The binder covers a surface of β-strands and adjoining loops on the UPF0125 protein DCS88_10350 from Alphaproteobacteria. This surface offers exposed backbone, aromatic and aliphatic side chains, and charges of both signs.

Target sequence: MKVSVAYAEPKKQMVLDVDVDEGASAVVAIERSGILARIPQINLAESKIGIFGKLIKPEQVLSPGDRLEIYRPALGKPPKKDRAAKEVAAEE

Starting design, a helical minibinder of 79 residues: MSETEILKEFYKVTAKEFGDEDIASLLSIAILSVLNMSRKVGKPEVYLKRYRKVIDMKYKKEIADRIYKYLVKEFKELQ

Binder helix 1 runs along target Gln13 to Val15, helix 2 crosses target Ala8, Glu69 and Arg72, and helix 3 covers the target loop from Phe52 to Leu55. Every complex here is a computed model, and every outcome is a prediction rather than a measurement. Each variant edits the binder and is compared with the parent sequence, the best design up to that point.

## Variant 1: positions 11 and 21

Problem: What does p.Tyr11Arg/p.Glu21Asp do, replacing a ring in helix 1 and shortening an acid in helix 2?

Solution: The predicted effect is strongly negative. In the parent sequence, Tyr11 rests against target Ala8, Glu9, Pro10 and Gln13, and binder Glu21 also touches that proline. The variant has no reliable modelled placement, so its contacts cannot show which edit matters. Neither is kept.

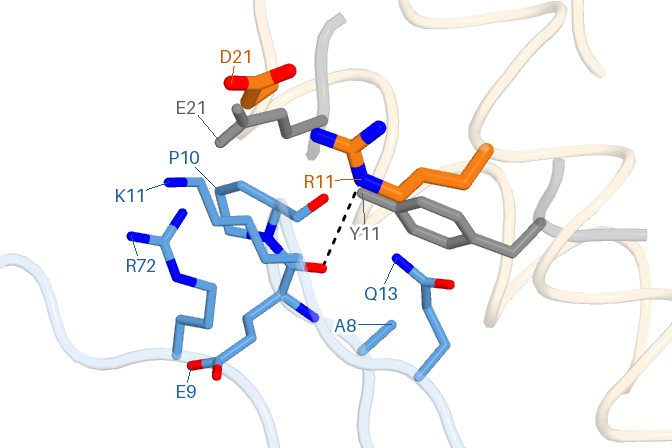
The p.Tyr11Arg/p.Glu21Asp edits near target Pro10, Gln13 and Arg72, with old side chains gray, new ones orange and target residues blue. Throughout, dashed lines are the polar contacts of just the one model drawn; some don't hold up in repeat predictions, and the text doesn't count them.

## Variant 2: positions 21 and 25

Problem: How does helix 2 respond to p.Glu21Gln/p.Ser25Val?

Solution: The variant scores far below the parent sequence and is dropped. Binder Gln21 still touches target Pro10. Binder Ser25, however, hydrogen-bonds to the backbone of target Ala8, whereas valine has no hydroxyl and only presses against target Ala8 and Glu9. That lost bond is a plausible cause, although the edits are not separated.

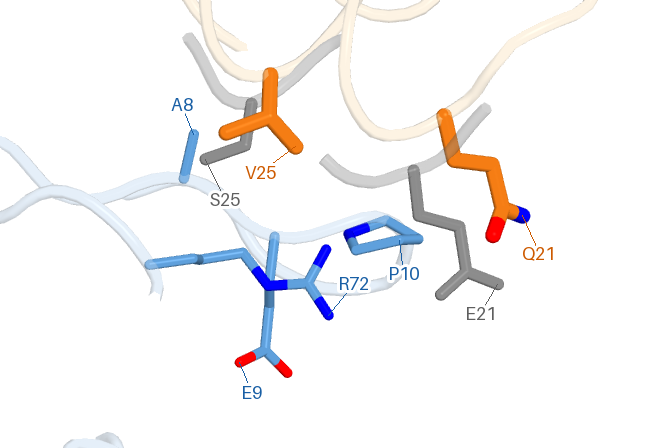
The p.Glu21Gln/p.Ser25Val edits beside target Ala8, Glu9, Pro10 and Arg72.

## Variant 3: positions 7, 21, 50 and 60

Problem: What follows from p.Leu7Ile/p.Glu21Thr/p.Arg50Lys/p.Lys60Phe?

Solution: The set is predicted to be highly deleterious and is discarded. Binder Leu7 originally lies along target Gln13 to Val15, Glu21 meets target Pro10, and Arg50 bonds to the backbone of target Phe52. Binder Lys60 sits in a loop without lasting contact. The new complex is too uncertain to explain the loss.

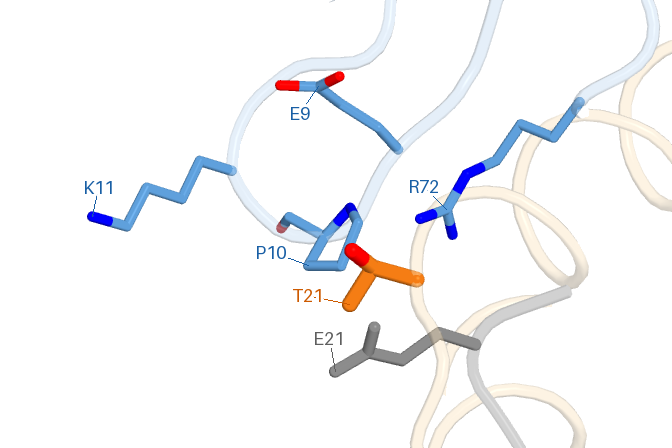
The p.Glu21Thr edit near target Pro10 and Arg72, with the variant superposed on the earlier design's pose.

## Variant 4: positions 3 and 7

Problem: What happens when p.Glu3Gly/p.Leu7Tyr removes one side chain from helix 1 and enlarges another?

Solution: The predicted effect is strongly negative, and the parent sequence stays. No dependable arrangement emerges. Glycine cannot reproduce the salt bridge from binder Glu3 to target Arg67, and tyrosine may fit poorly where leucine meets the target strand, but either cause is an inference.

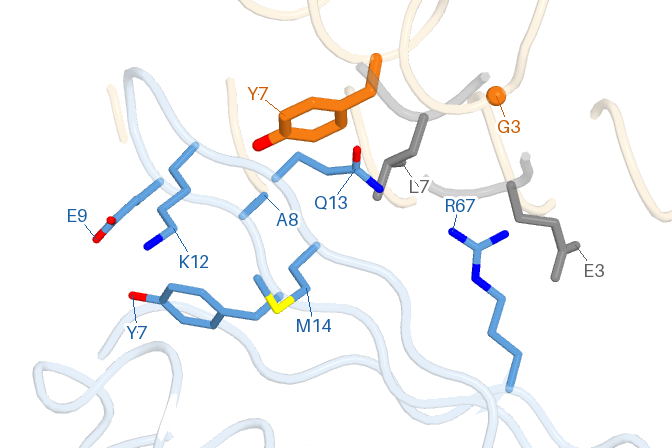
The p.Glu3Gly/p.Leu7Tyr edits near target Gln13, Met14 and Arg67.

## Variant 5: position 11

Problem: How does p.Tyr11Arg fare alone?

Solution: It scores far below the parent sequence and is rejected. The arginine hydrogen-bonds to the backbone of target Glu9 and Pro10, but gives up the ring's packing against target Ala8 and Gln13. Binder Leu7 also loses target Val15. A broad aromatic face appears to be worth more here than added hydrogen bonds, and this edit alone could account for variant 1.

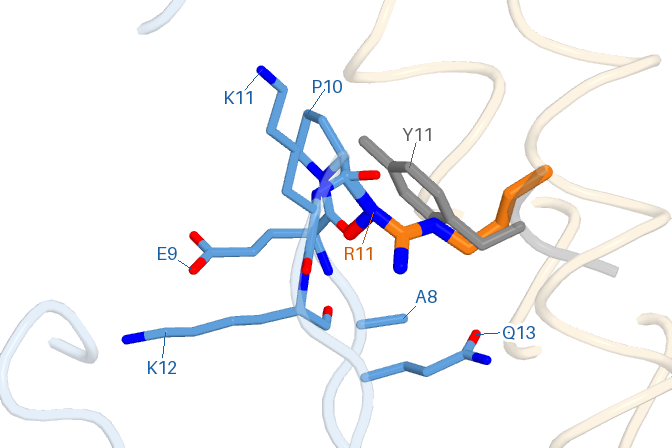
The p.Tyr11Arg edit beside the target stretch from Ala8 to Gln13.

## Variant 6: positions 3, 37, 51 and 58

Problem: What comes of p.Glu3Ile/p.Met37Tyr/p.Tyr51Thr/p.Lys58Asp, spread over three helices?

Solution: The combination is predicted to be highly deleterious and is not kept. In the parent sequence, Met37 and Tyr51 both lean on target Phe52, and the tyrosine hydrogen-bonds to target Gly53 and Glu69. Threonine is probably too short to do the same, while isoleucine cannot pair with target Arg67. With the variant's placement uncertain, no single edit can be blamed.

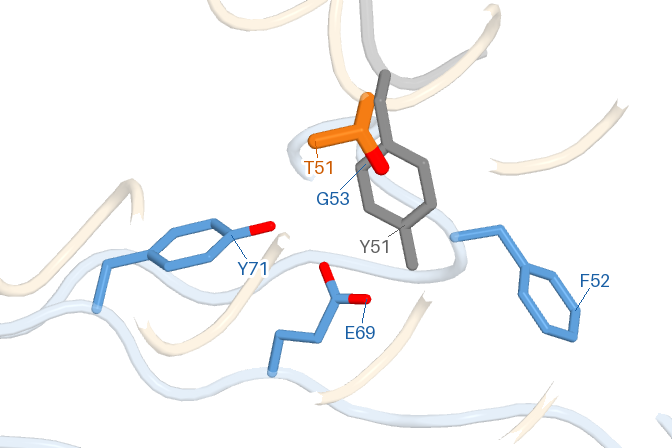
The p.Tyr51Thr edit among target Phe52, Gly53, Glu69 and Tyr71.

## Variant 7: positions 11 and 57

Problem: What do the smaller, polar side chains of p.Tyr11Asn/p.Met57Thr bring?

Solution: The variant scores far below the parent sequence, which stands. The edits remove the ring beside target Pro10 and the methionine that reaches target Lys48 and Leu55. Reduced packing is a reasonable guess, though the model yields no trustworthy new contacts.

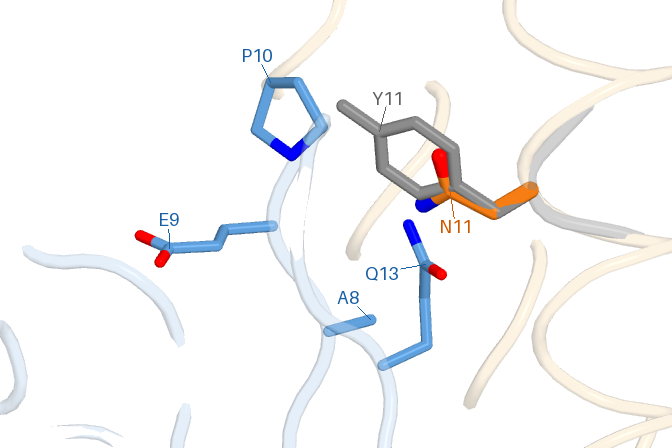
The p.Tyr11Asn edit near target Ala8, Glu9, Pro10 and Gln13.

## Variant 8: position 25

Problem: What is the effect of p.Ser25Glu, which places an acid beside target Arg72?

Solution: The predicted effect is negative, so serine stays. Glutamate forms a salt bridge with target Arg72 and bonds to its backbone, but the bond to target Ala8 disappears. Binder Ile29, Arg50 and Met57 also lose contacts. The longer side chain seems to shift the binder at a cost that the new charge pair does not repay.

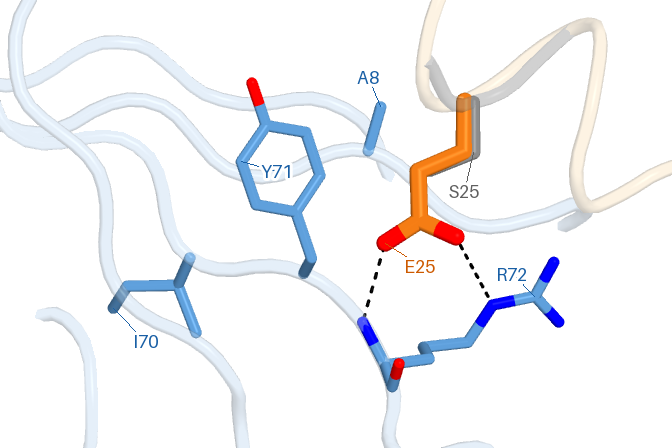
The p.Ser25Glu edit near target Ala8, Tyr71 and Arg72, with the old binder superposed on the new pose.

## Variant 9: positions 3 and 36

Problem: What is the effect of p.Glu3Asp/p.Asn36Thr, with both edits near target Arg67?

Solution: The predicted effect is positive, and this variant becomes the parent sequence. Binder Asp3 keeps the salt bridge to target Arg67 without glutamate's close approach to the like charge of target Asp17. Binder Thr36 packs against and hydrogen-bonds to the same arginine, which asparagine only grazes. Binder Leu32 now joins them, and binder Lys8 gains a bond to the backbone of target Gln13. Less repulsion, a better-held arginine or both may explain the gain.

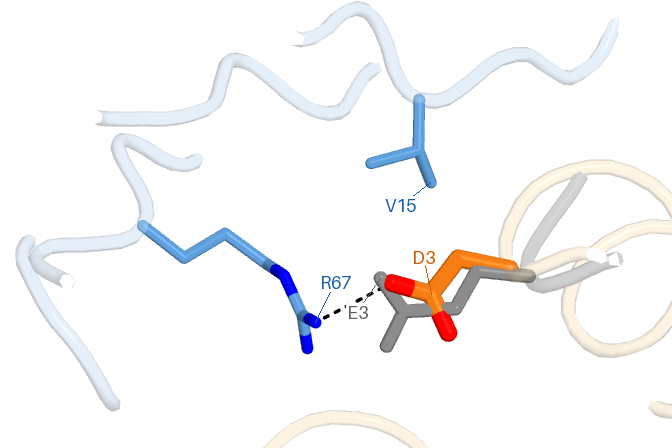
The p.Glu3Asp edit beside target Val15 and Arg67.

## Variant 10: positions 25 and 37

Problem: Where does p.Ser25Asp/p.Met37Tyr, in helix 2, leave the design?

Solution: It scores far below the parent sequence and is set aside. The edits replace the serine bonded to target Ala8 and the methionine on target Phe52, and no convincing complex results. The outcome fits a preference for serine at binder position 25, but the tyrosine may contribute too.

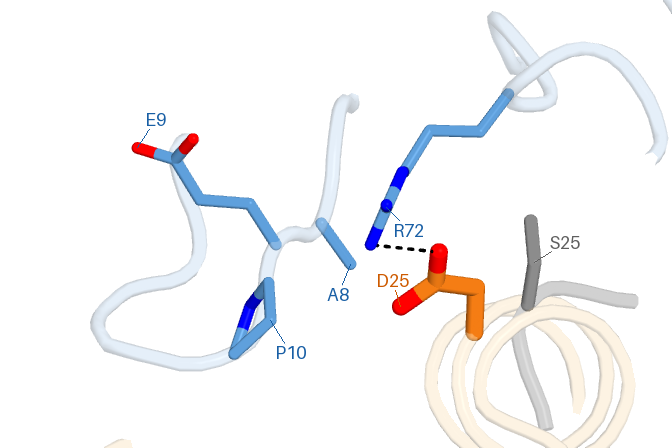
The p.Ser25Asp edit near target Ala8, Glu9, Pro10 and Arg72.

## Variant 11: position 7

Problem: What happens when p.Leu7Glu puts a charge on the contact face of helix 1?

Solution: The edit is predicted to be highly deleterious, and leucine remains. Binder Glu7 forms a salt bridge with target Arg67, but leucine's packing along target Gln13 to Val15 is gone, and binder Asp3 loses its own bridge to that arginine. The variant apparently sacrifices nonpolar packing merely to relocate a charge pair.

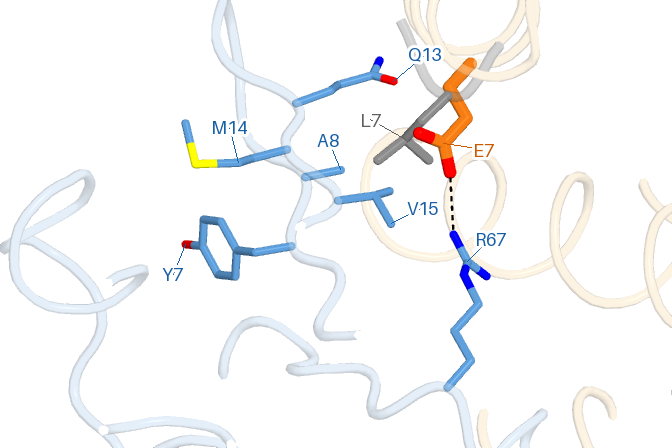
The p.Leu7Glu edit beside target Gln13, Met14, Val15 and Arg67.

## Variant 12: positions 3, 36, 50 and 58

Problem: How does p.Asp3His/p.Thr36Ile/p.Arg50Ala/p.Lys58Arg compare?

Solution: It scores below the parent sequence and is not carried forward. At target Arg67, binder His3 offers a hydrogen bond in place of a salt bridge, and binder Ile36 makes only glancing contact. Binder Ala50 loses the bond to the backbone of target Phe52, while binder Arg58 preserves the one to target Arg72. Weakened polar contacts probably share the responsibility.

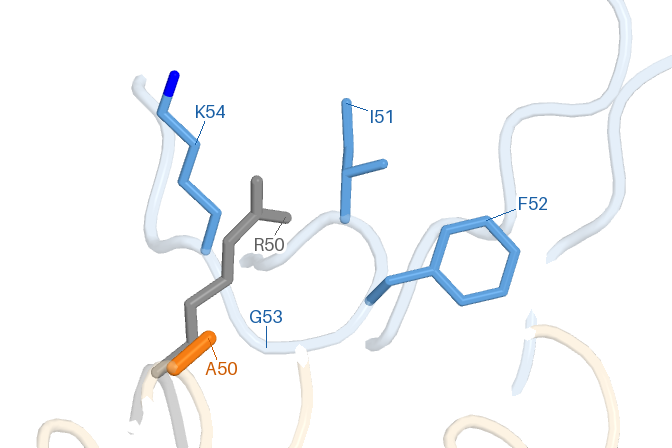
The p.Arg50Ala edit beside target Ile51, Phe52, Gly53 and Lys54.

## Variant 13: position 58

Problem: What happens when p.Lys58Met removes a charge from helix 3?

Solution: The edit is predicted to be beneficial and enters the parent sequence. Lysine's hydrogen bond to the backbone of target Arg72 gives way to methionine packing against target Tyr71. A flexible nonpolar chain suits an aromatic neighbour, which may outweigh the lost bond in this setting.

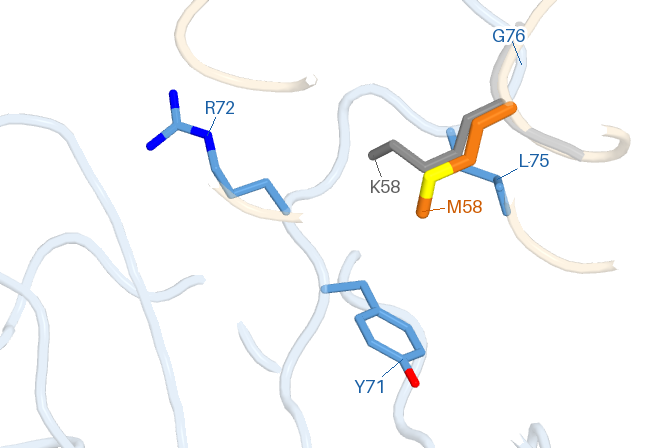
The p.Lys58Met edit near target Tyr71 and Arg72, with the old binder superposed on the new pose.

## Variant 14: positions 40, 54, 58 and 67

Problem: What results from p.Lys40Arg/p.Val54Ile/p.Met58Lys/p.Ile67Met?

Solution: The variant scores above the parent sequence and replaces it. Binder Arg40 bonds to the backbone of target Gly65, which lysine scarcely reaches. Where valine touches target Leu55, binder Ile54 also meets target Gly53, Tyr71 and Leu75. The restored binder Lys58 rests on target Ala74, and binder Met67, in helix 4, has no persistent target contact. Isoleucine may take over methionine's role at target Tyr71, but the credit belongs to the whole set.

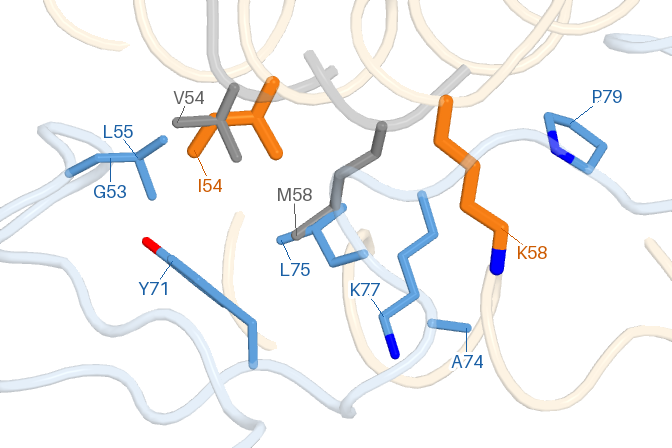
The p.Val54Ile/p.Met58Lys edits among target Leu55, Tyr71, Ala74 and Leu75.

## Variant 15: positions 26, 33, 40 and 58

Problem: How does the more hydrophobic face made by p.Leu26Phe/p.Ser33Val/p.Arg40Thr/p.Lys58Tyr fare?

Solution: The predicted effect is strongly negative, and the parent sequence is retained. Both new rings reach target Leu75. However, binder Val33 lacks serine's hydrogen bonds to target Arg67 and Glu69, binder Thr40 loses target Gly65, and binder Thr36 lets go of target Arg67. The added packing seems unable to replace this polar network.

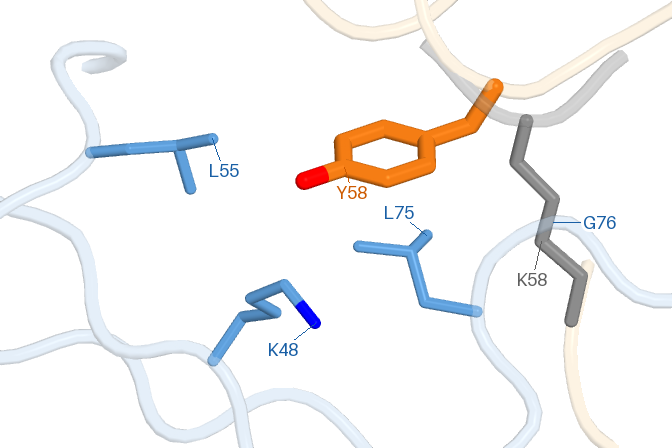
The p.Lys58Tyr edit near target Lys48, Leu55, Leu75 and Gly76, with the old binder superposed on the new pose.

## Variant 16: positions 21, 22, 51 and 58

Problem: What does p.Glu21Ala/p.Asp22Asn/p.Tyr51Phe/p.Lys58Arg do, removing two acids and a hydroxyl?

Solution: The set is predicted to be roughly neutral, and the parent sequence stays. The salt bridges to target Arg72 vanish, but binder Asn22 and Arg58 hydrogen-bond to that residue. Binder Phe51 loses tyrosine's hydrogen bonds while keeping a ring against target Phe52 and Gly53. Either the lost interactions matter little or the new ones compensate.

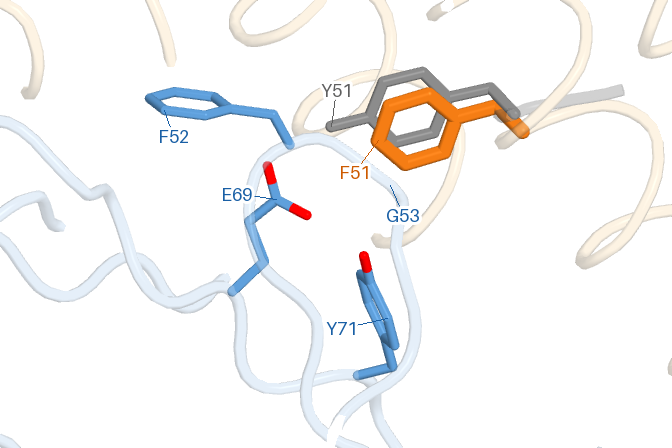
The p.Tyr51Phe edit among target Phe52, Gly53, Glu69 and Tyr71.

## What the target wants

The best design overall is variant 14, which scores far above the starting design and differs from it by p.Glu3Asp/p.Asn36Thr/p.Lys40Arg/p.Val54Ile/p.Ile67Met.

Final sequence: MSDTEILKEFYKVTAKEFGDEDIASLLSIAILSVLTMSRRVGKPEVYLKRYRKIIDMKYKKEIADRMYKYLVKEFKELQ

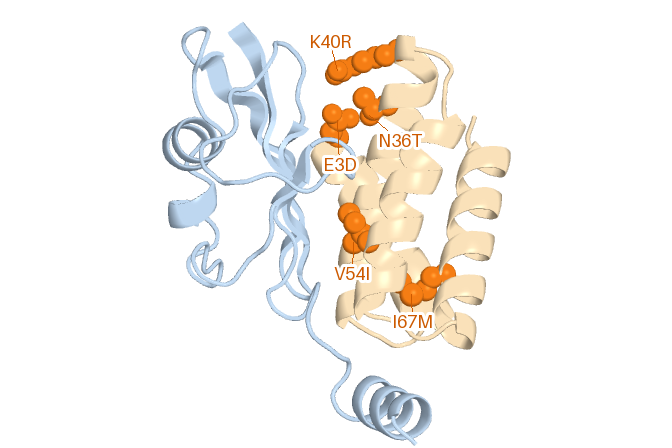
The whole final complex, with the target pale blue, the binder pale orange and side chains that differ from the start as orange spheres.

On binder helix 1, the predictions favor nonpolar Leu7 and aromatic Tyr11 against the target stretch from Ala8 to Val15, with a short acid at position 3 facing target Arg67. On helix 2, they favor small hydroxyl side chains: Ser25 for the backbone of target Ala8, Ser33 for target Arg67 and Glu69, and Thr36 for target Arg67. The long binder Arg40 extends this network to target Gly65. Support for binder positions 3, 33, 36 and 40 comes only from combined edits.

On helix 3, the favored designs keep a ring at position 51 against target Phe52 and bring nonpolar bulk to target Tyr71, through binder Met58 or Ile54. The hydroxyl of binder Tyr51 and the acids at positions 21 and 22 appear replaceable, at least in the combination tried.

The predictions argue against an acid at binder position 7, arginine in place of the ring at 11, and larger side chains at 25. On this surface, a new salt bridge or hydrogen bond is not expected to help when it displaces the contacts those positions already make.